The target is an argininosuccinate lyase C-terminal domain-containing protein from Pentapetalae.

Target sequence: MGDHNSSQASYIHLVHHLIEECIVLNMGKEECMDALFKHANIKPIITSTVWKELEKENKEFFEAYERRREEIATEKETARIIQDLLSRTTI

Starting nanobody, numbered sequentially along its chain: QVQLQESGGGLVQAGGSLRLSCAASGNTSIIKIIGWYRQAPGKEREFVAAISTGGGPTYADSVKGRFTISRDNAKNTVYLQMNSLKPEDTAVYYCASGLRTYWGQGTQVTVSS

Predicted starting complex, target first:
Amino acid sequence: MGDHNSSQASYIHLVHHLIEECIVLNMGKEECMDALFKHANIKPIITSTVWKELEKENKEFFEAYERRREEIATEKETARIIQDLLSRTTI
Amino acid sequence: QVQLQESGGGLVQAGGSLRLSCAASGNTSIIKIIGWYRQAPGKEREFVAAISTGGGPTYADSVKGRFTISRDNAKNTVYLQMNSLKPEDTAVYYCASGLRTYWGQGTQVTVSS
Repeated sequence: MGDHNSSQASYIHLVHHLIEECIVLNMGKEECMDALFKHANIKPIITSTVWKELEKENKEFFEAYERRREEIATEKETARIIQDLLSRTTI
Repeated sequence: QVQLQESGGGLVQAGGSLRLSCAASGNTSIIKIIGWYRQAPGKEREFVAAISTGGGPTYADSVKGRFTISRDNAKNTVYLQMNSLKPEDTAVYYCASGLRTYWGQGTQVTVSS
């Protein structure tokens, strides 16, 4: 079937677009699955499938994206530990 | 629909610098992620850098520390500042949006030794 107007294709494009929005918000795959289920009633398996296809087509981007997300998480944890230590010593 | 137009390519000696521009037009409200890709003769197109409307930049390891991506929201334009250029950076550079859904025509960058 060479039907270019399939409603399934339109749905997949919507999920793709919503995943791009989640990436703008610096979300990982699991966070994106939860958000799209909660706010758009999209089954997590659908989101996971589309995310995996995007990773396959954009390997270098997603590798760099995940590395950047790890770096940010480490910086935030370090800052939190330092602030907690400083709070305990100011009294 | 979205149109992307690259500019700023050219011939430069190794160690030199170039600044590429990607101007976006059309339905630019759907442009969330814009990236640069490059293709050398006989090779597959490879990721260089990307930037989002709300997030920071992401770089391929091969260009980290030498290239800087930035955006001007008022002009709907994304820039790639390329410093410390090497002959290995010679390629056609493409601007892309929507994680490779929309593409520009490309701009040639040639780095001579």

All structures and effects on binding described here come from computation, and none has been measured.

The first mutant, p.Leu99Asn, is predicted to bind more weakly than the starting design. In the nanobody's CDR3 loop, Leu99 rests against the target's Leu54, Asn58, Phe61 and Phe62, a largely hydrophobic patch. Asparagine is shorter and polar, so it probably covers this patch poorly and loses hydrogen bonds to water in doing so. The mutant cannot be placed reliably on the target, and the starting design remains the running best.

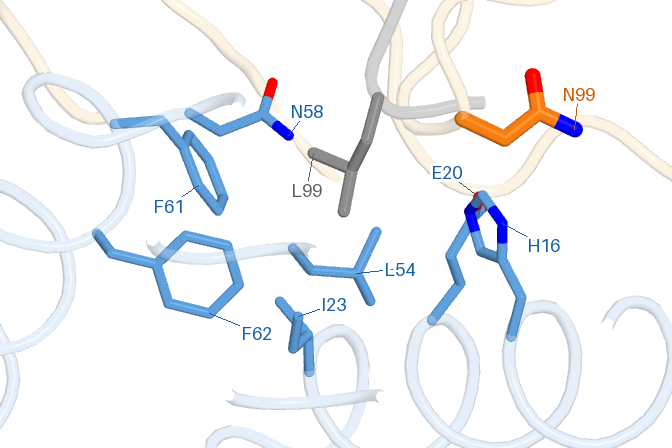
The p.Leu99Asn edit near the target's Leu54, Asn58, Phe61 and Phe62, with the old side chain gray, the new one orange and target residues blue. Here and below, any dashes link polar atoms that lie close in one sampled model; the description keeps to bonds found in a majority of the models.

With p.Ser52Ile + p.Leu99Glu, predicted binding is again weaker. Ser52 in CDR2 lies against the target's Val24, where branched isoleucine would need more room, and glutamate would bring a charge to the hydrophobic patch served by Leu99. The model finds no dependable arrangement, and either edit could be responsible.

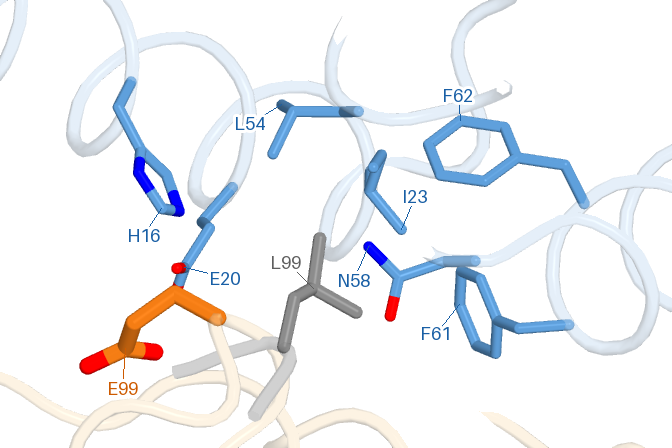
The p.Leu99Glu edit, with the target's Glu20, Leu54, Phe61 and Phe62 among the residues drawn.

The mutant p.Gly98Val is predicted to bind much more tightly and becomes the running best. Gly98 in CDR3 only grazes the target's His16 and Glu20, whereas valine packs against the target's Phe61. Neighbouring contacts shift too. The binder's Arg100 exchanges a hydrogen bond to the backbone of target Glu57 for a salt bridge with target Glu20, and framework Phe47 gains a backbone hydrogen bond to target Glu60. There are apparent costs, as Leu99 leaves target Leu54 and the binder's Glu46 approaches the like-charged Glu60. The gain plausibly comes from added nonpolar contact and a better seated loop, since valine also restricts a backbone that glycine leaves flexible.

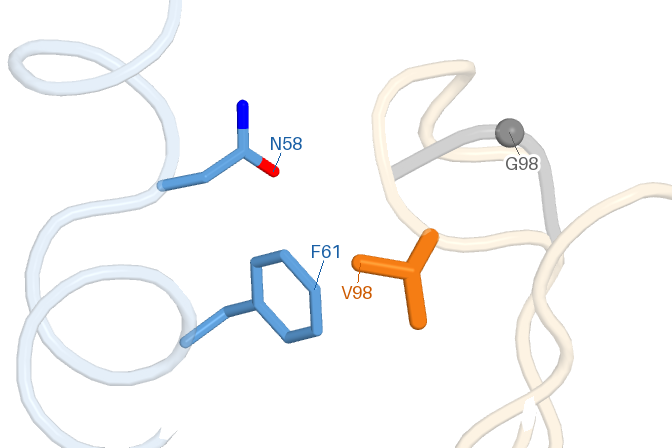
The p.Gly98Val edit beside the target's Asn58 and Phe61.

Built on this design, p.Tyr59Arg + p.Thr101Ile is expected to bind more weakly and is set aside. Tyr59 in CDR2 brushes the target's Ala64 and Arg67, while arginine keeps only the light contact with Ala64. Position 101 in CDR3 has no persistent target contact with either side chain. A positive charge near target Arg67 may be unwelcome, but such sparse contacts do not establish a cause.

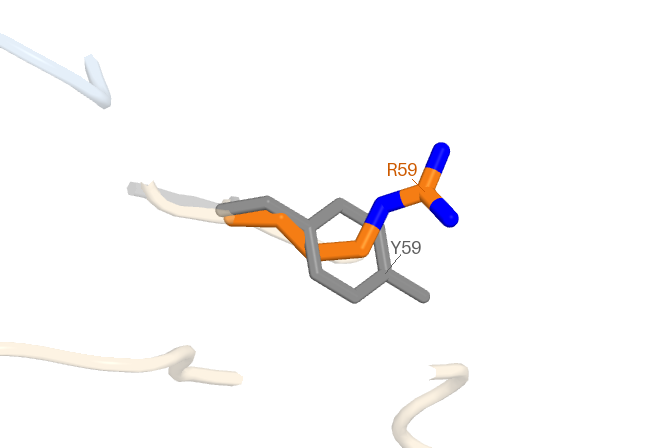
The p.Tyr59Arg edit, with no target residue close enough to be drawn.

For p.Ala50Ile + p.Thr53Met, the prediction is much weaker binding. Both positions are in CDR2, where Ala50 sits against the target's Phe61 and Thr53 skims the target's Val24. Each edit adds bulk, and no credible pose emerges. If alanine's methyl group already fills the space beside the aromatic ring, isoleucine would crowd it, although methionine may share the blame.

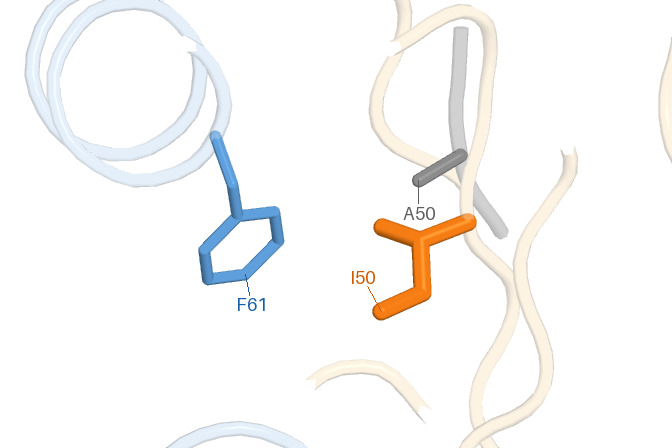
The p.Ala50Ile edit next to the target's Phe61.

The pair p.Tyr59His + p.Leu99Ala is also predicted to bind far more weakly, and its position on the target is uncertain. In the running best, Leu99 touches the target's Glu20, Asn58, Phe61 and Phe62, a spread that alanine is too short to cover. Because Tyr59 meets the target only lightly, the shortened side chain at 99 is the likelier cause, though it is not tested alone.

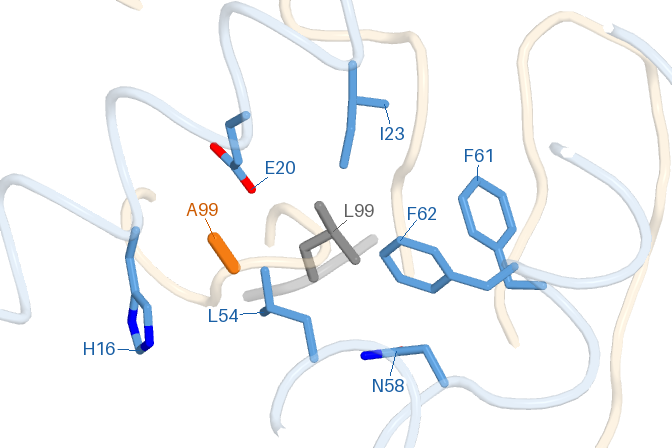
The p.Leu99Ala edit, shown with target residues including Glu20, Asn58, Phe61 and Phe62.

Combining p.Lys32Leu + p.Ala50Trp weakens computed binding sharply. Lys32 in CDR1 forms a salt bridge with the target's Glu21, which uncharged leucine cannot replace. Tryptophan meanwhile puts a large double ring where a methyl group meets target Phe61. With no trustworthy model of the complex, lost charge pairing and crowding both remain plausible explanations.

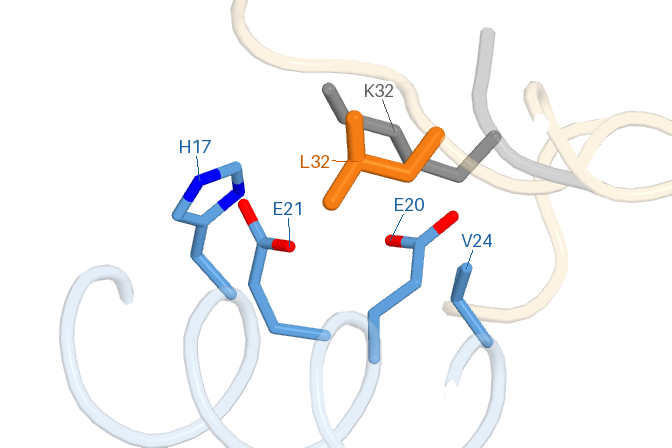
The p.Lys32Leu edit near the target's His17, Glu20, Glu21 and Val24.

The mutant p.Ile33Lys + p.Thr58Val is predicted to bind much more weakly. Ile33 in CDR1 nestles against the target's Ile23 and Phe61, and Thr58 in CDR2 against the target's Ala64. Valine nearly preserves threonine's shape, whereas lysine brings a charge to a hydrophobic surface, making it the stronger suspect. The binder has no well-defined placement in which to check this.

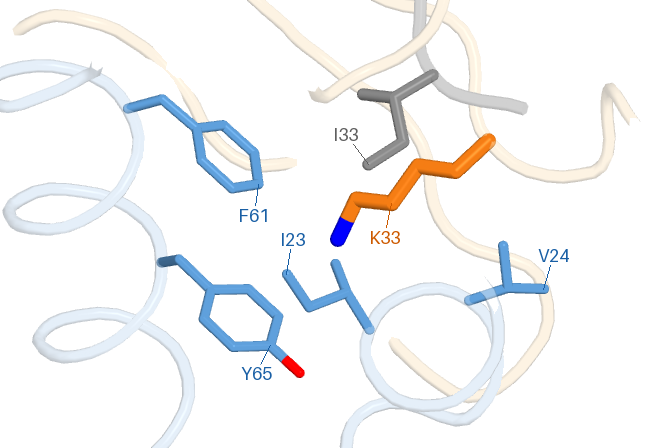
The p.Ile33Lys edit among the target's Ile23, Val24, Phe61 and Tyr65.

Much weaker binding is likewise computed for p.Thr58Phe + p.Leu99Ala, again without a reliable pose. Phenylalanine may be too large for threonine's place against target Ala64, and alanine once more removes the reach of Leu99 toward target Phe61 and Phe62. Both mutants containing Ala99 fare badly, which points toward that edit without clearing its partners. The running best still carries only p.Gly98Val.

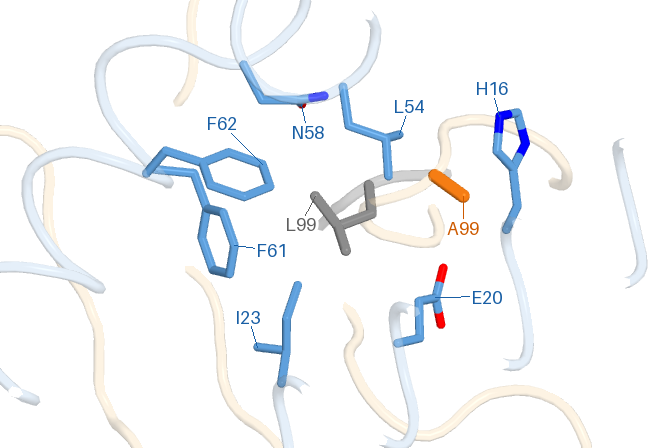
The p.Leu99Ala edit facing the target's Leu54, Asn58, Phe61 and Phe62.

Adding p.Ile31Val + p.Pro57Ala gives a mutant predicted to bind more tightly, and both edits join the running best. Position 31 in CDR1 makes no lasting target contact before or after. Position 57 in CDR2 keeps its backbone hydrogen bond to the target's Arg68. Removing the proline ring might let the loop settle more comfortably, but these unchanged contacts neither explain the gain nor assign it to one edit.

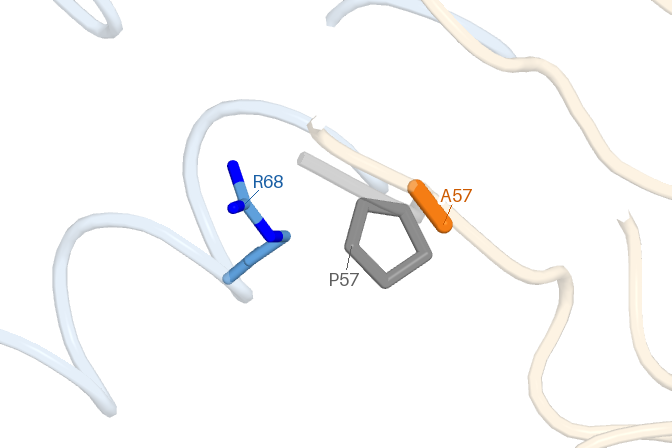
The p.Pro57Ala edit beside the target's Arg68.

On that background, p.Thr53Pro is predicted to bind far more weakly and is not kept. Proline packs against the target's Val24, which threonine only skims. The binder's Ile33 also gains contact with Val24 and its Lys32 with target Glu20, while its Ser52 loses hold of Val24. More contact is therefore no guarantee of improvement. Proline restricts the backbone and lacks an amide hydrogen, so it may distort CDR2, a cost that the contacts alone would not reveal.

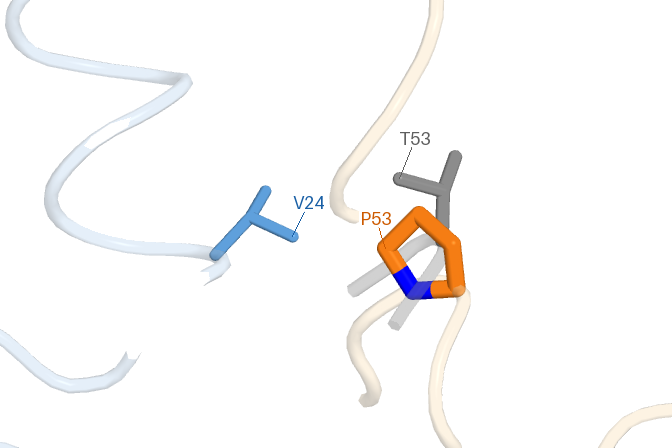
The p.Thr53Pro edit next to the target's Val24.

Tighter binding is predicted for p.Ile34Met + p.Thr58Val, which becomes the running best. Neither isoleucine nor methionine at CDR1 position 34 touches the target consistently. At binder position 58, threonine contacts the target's Ala64 and Tyr65, while valine contacts its Phe61, Ala64 and Arg68. Replacing a hydroxyl with a methyl group plausibly suits this partly nonpolar surface, though Met34 could contribute from within the fold. The result also supports the suspicion that Lys33 was the trouble in the earlier mutant containing Val58.

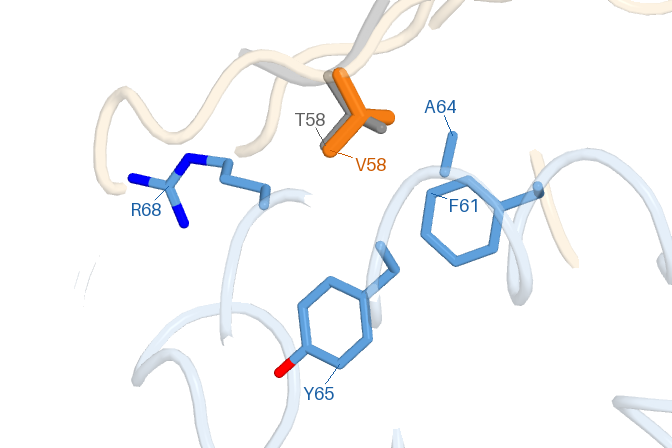
The p.Thr58Val edit with the target's Phe61, Ala64, Tyr65 and Arg68.

The mutant p.Ile33Leu + p.Leu99Gln is expected to bind much more weakly and cannot be positioned with confidence. Leucine keeps position 33 hydrophobic but moves the branch point of the side chain that meets target Ile23 and Phe61. In the running best, Leu99 has a backbone hydrogen bond to target His16 and packs against target Asn58, Phe61 and Phe62. Glutamine's polar amide seems a poor match for those rings, but the two effects cannot be separated.

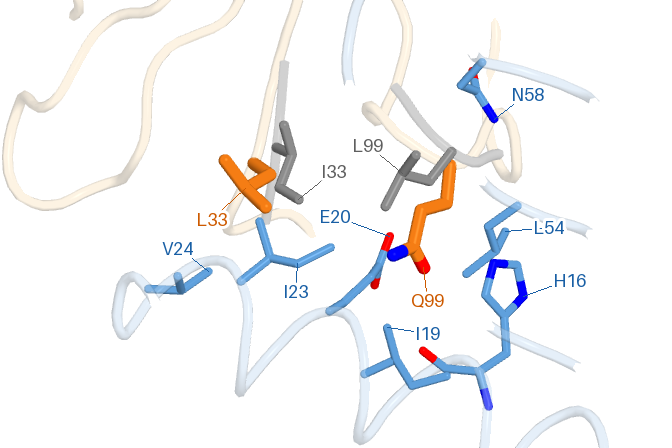
The p.Ile33Leu + p.Leu99Gln edits, with the target's His16, Ile23, Val24 and Asn58 among the residues drawn.

With p.Thr28Ile, predicted binding is essentially unchanged, and the running best keeps threonine. This CDR1 position has no steady contact with the target in either form, so the extra hydrophobic surface apparently has nothing to engage.

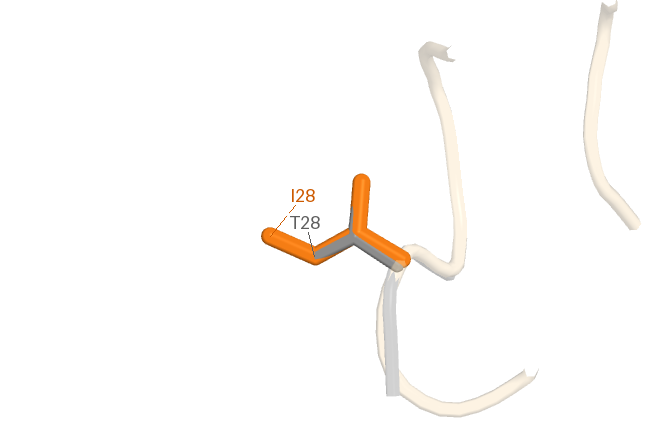
The p.Thr28Ile edit, with no target residue near enough to appear.

For p.Val58Pro + p.Leu99Tyr, computed binding is far weaker. Proline retains valine's contacts with target Phe61, Ala64 and Arg68 and adds Tyr65. Tyrosine, however, lies against target Glu20 and Leu54, giving up leucine's packing on Asn58, Phe61 and Phe62 and the hydrogen bond to His16. The binder's Arg100 loses both its packing and its salt bridge with Glu20. New contacts from binder Ile33 to target Glu20, and from binder Phe47 to target Ala64, evidently do not compensate.

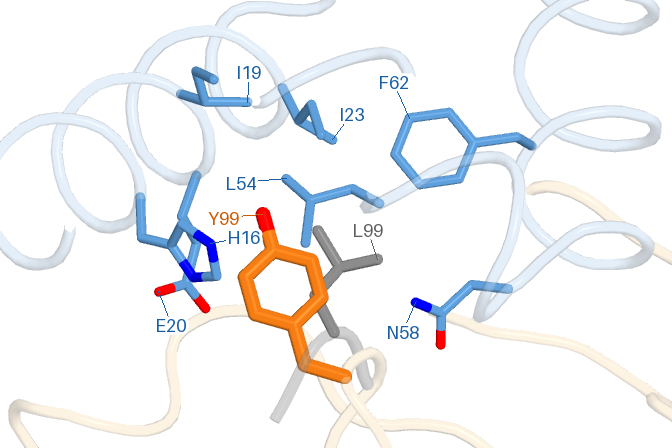
The p.Leu99Tyr edit near the target's His16, Glu20, Leu54, Asn58 and Phe62.

The mutant p.Thr53Ser + p.Leu99Tyr is predicted to bind much more weakly as well. Serine skims target Val24 just as threonine does. Tyr99 again moves to target Glu20 and Leu54, and the binder's Arg100 again loses Glu20, which binder Ile33 now meets through packing and a backbone hydrogen bond. The same rearrangement with a different partner edit suggests that tyrosine is too bulky for leucine's site and disrupts the neighbouring salt bridge.

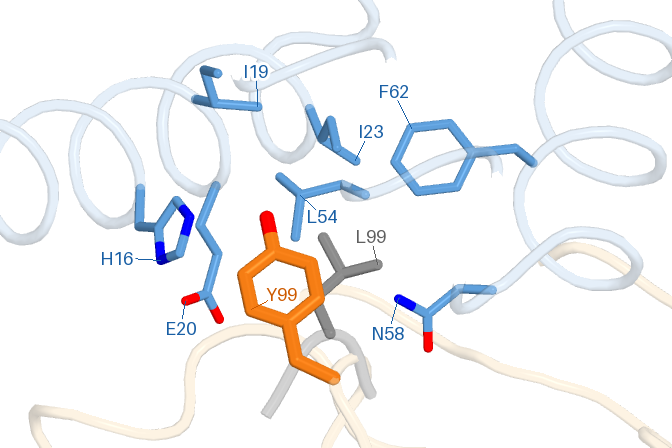
The p.Leu99Tyr edit, drawn with the target's Glu20, Ile23, Leu54 and Phe62, among others.

The best design overall carries p.Ile31Val + p.Ile34Met + p.Pro57Ala + p.Thr58Val + p.Gly98Val. It is predicted to bind much more tightly than the starting nanobody, with a confidently modelled interface.

Final sequence: QVQLQESGGGLVQAGGSLRLSCAASGNTSIVKIMGWYRQAPGKEREFVAAISTGGGAVYADSVKGRFTISRDNAKNTVYLQMNSLKPEDTAVYYCASVLRTYWGQGTQVTVSS

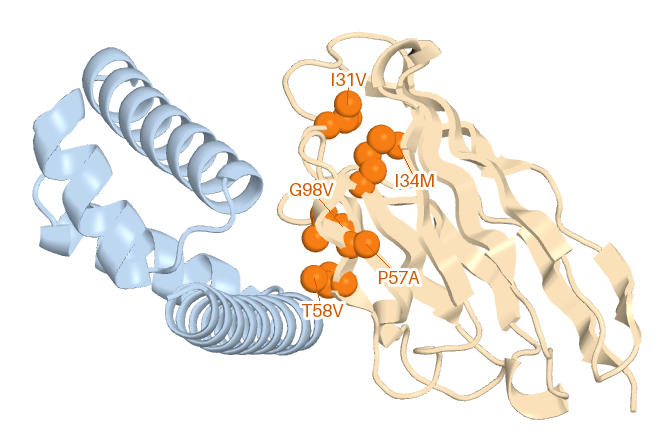
The whole final complex, with the target pale blue, the binder pale orange and the side chains that differ from the start as orange spheres.

The predictions favor a binder that surrounds the target's Phe61 with closely fitting nonpolar side chains, here Ile33, Phe47, Ala50, Val58, Val98 and Leu99. Valine in place of glycine at 98 is the clearest single gain. Position 99 appears to need leucine's size and hydrophobicity, since every mutant with a smaller, polar, charged or aromatic replacement fares worse. Paired edits suggest, less firmly, keeping position 50 small and isoleucine at 33.

Around this core, the models favor complementary charges: binder Lys32 with target Glu21, Arg100 with target Glu20, Asp61 with target Arg67, and Lys64 with target Glu71. Backbone hydrogen bonds link binder positions 47, 57, 59 and 99 to the target's Glu60, Arg68, Arg67 and His16, respectively. The predictions argue against charge or excess bulk in the hydrophobic core, proline at binder position 53, and changes that pull Arg100 away from the target's Glu20.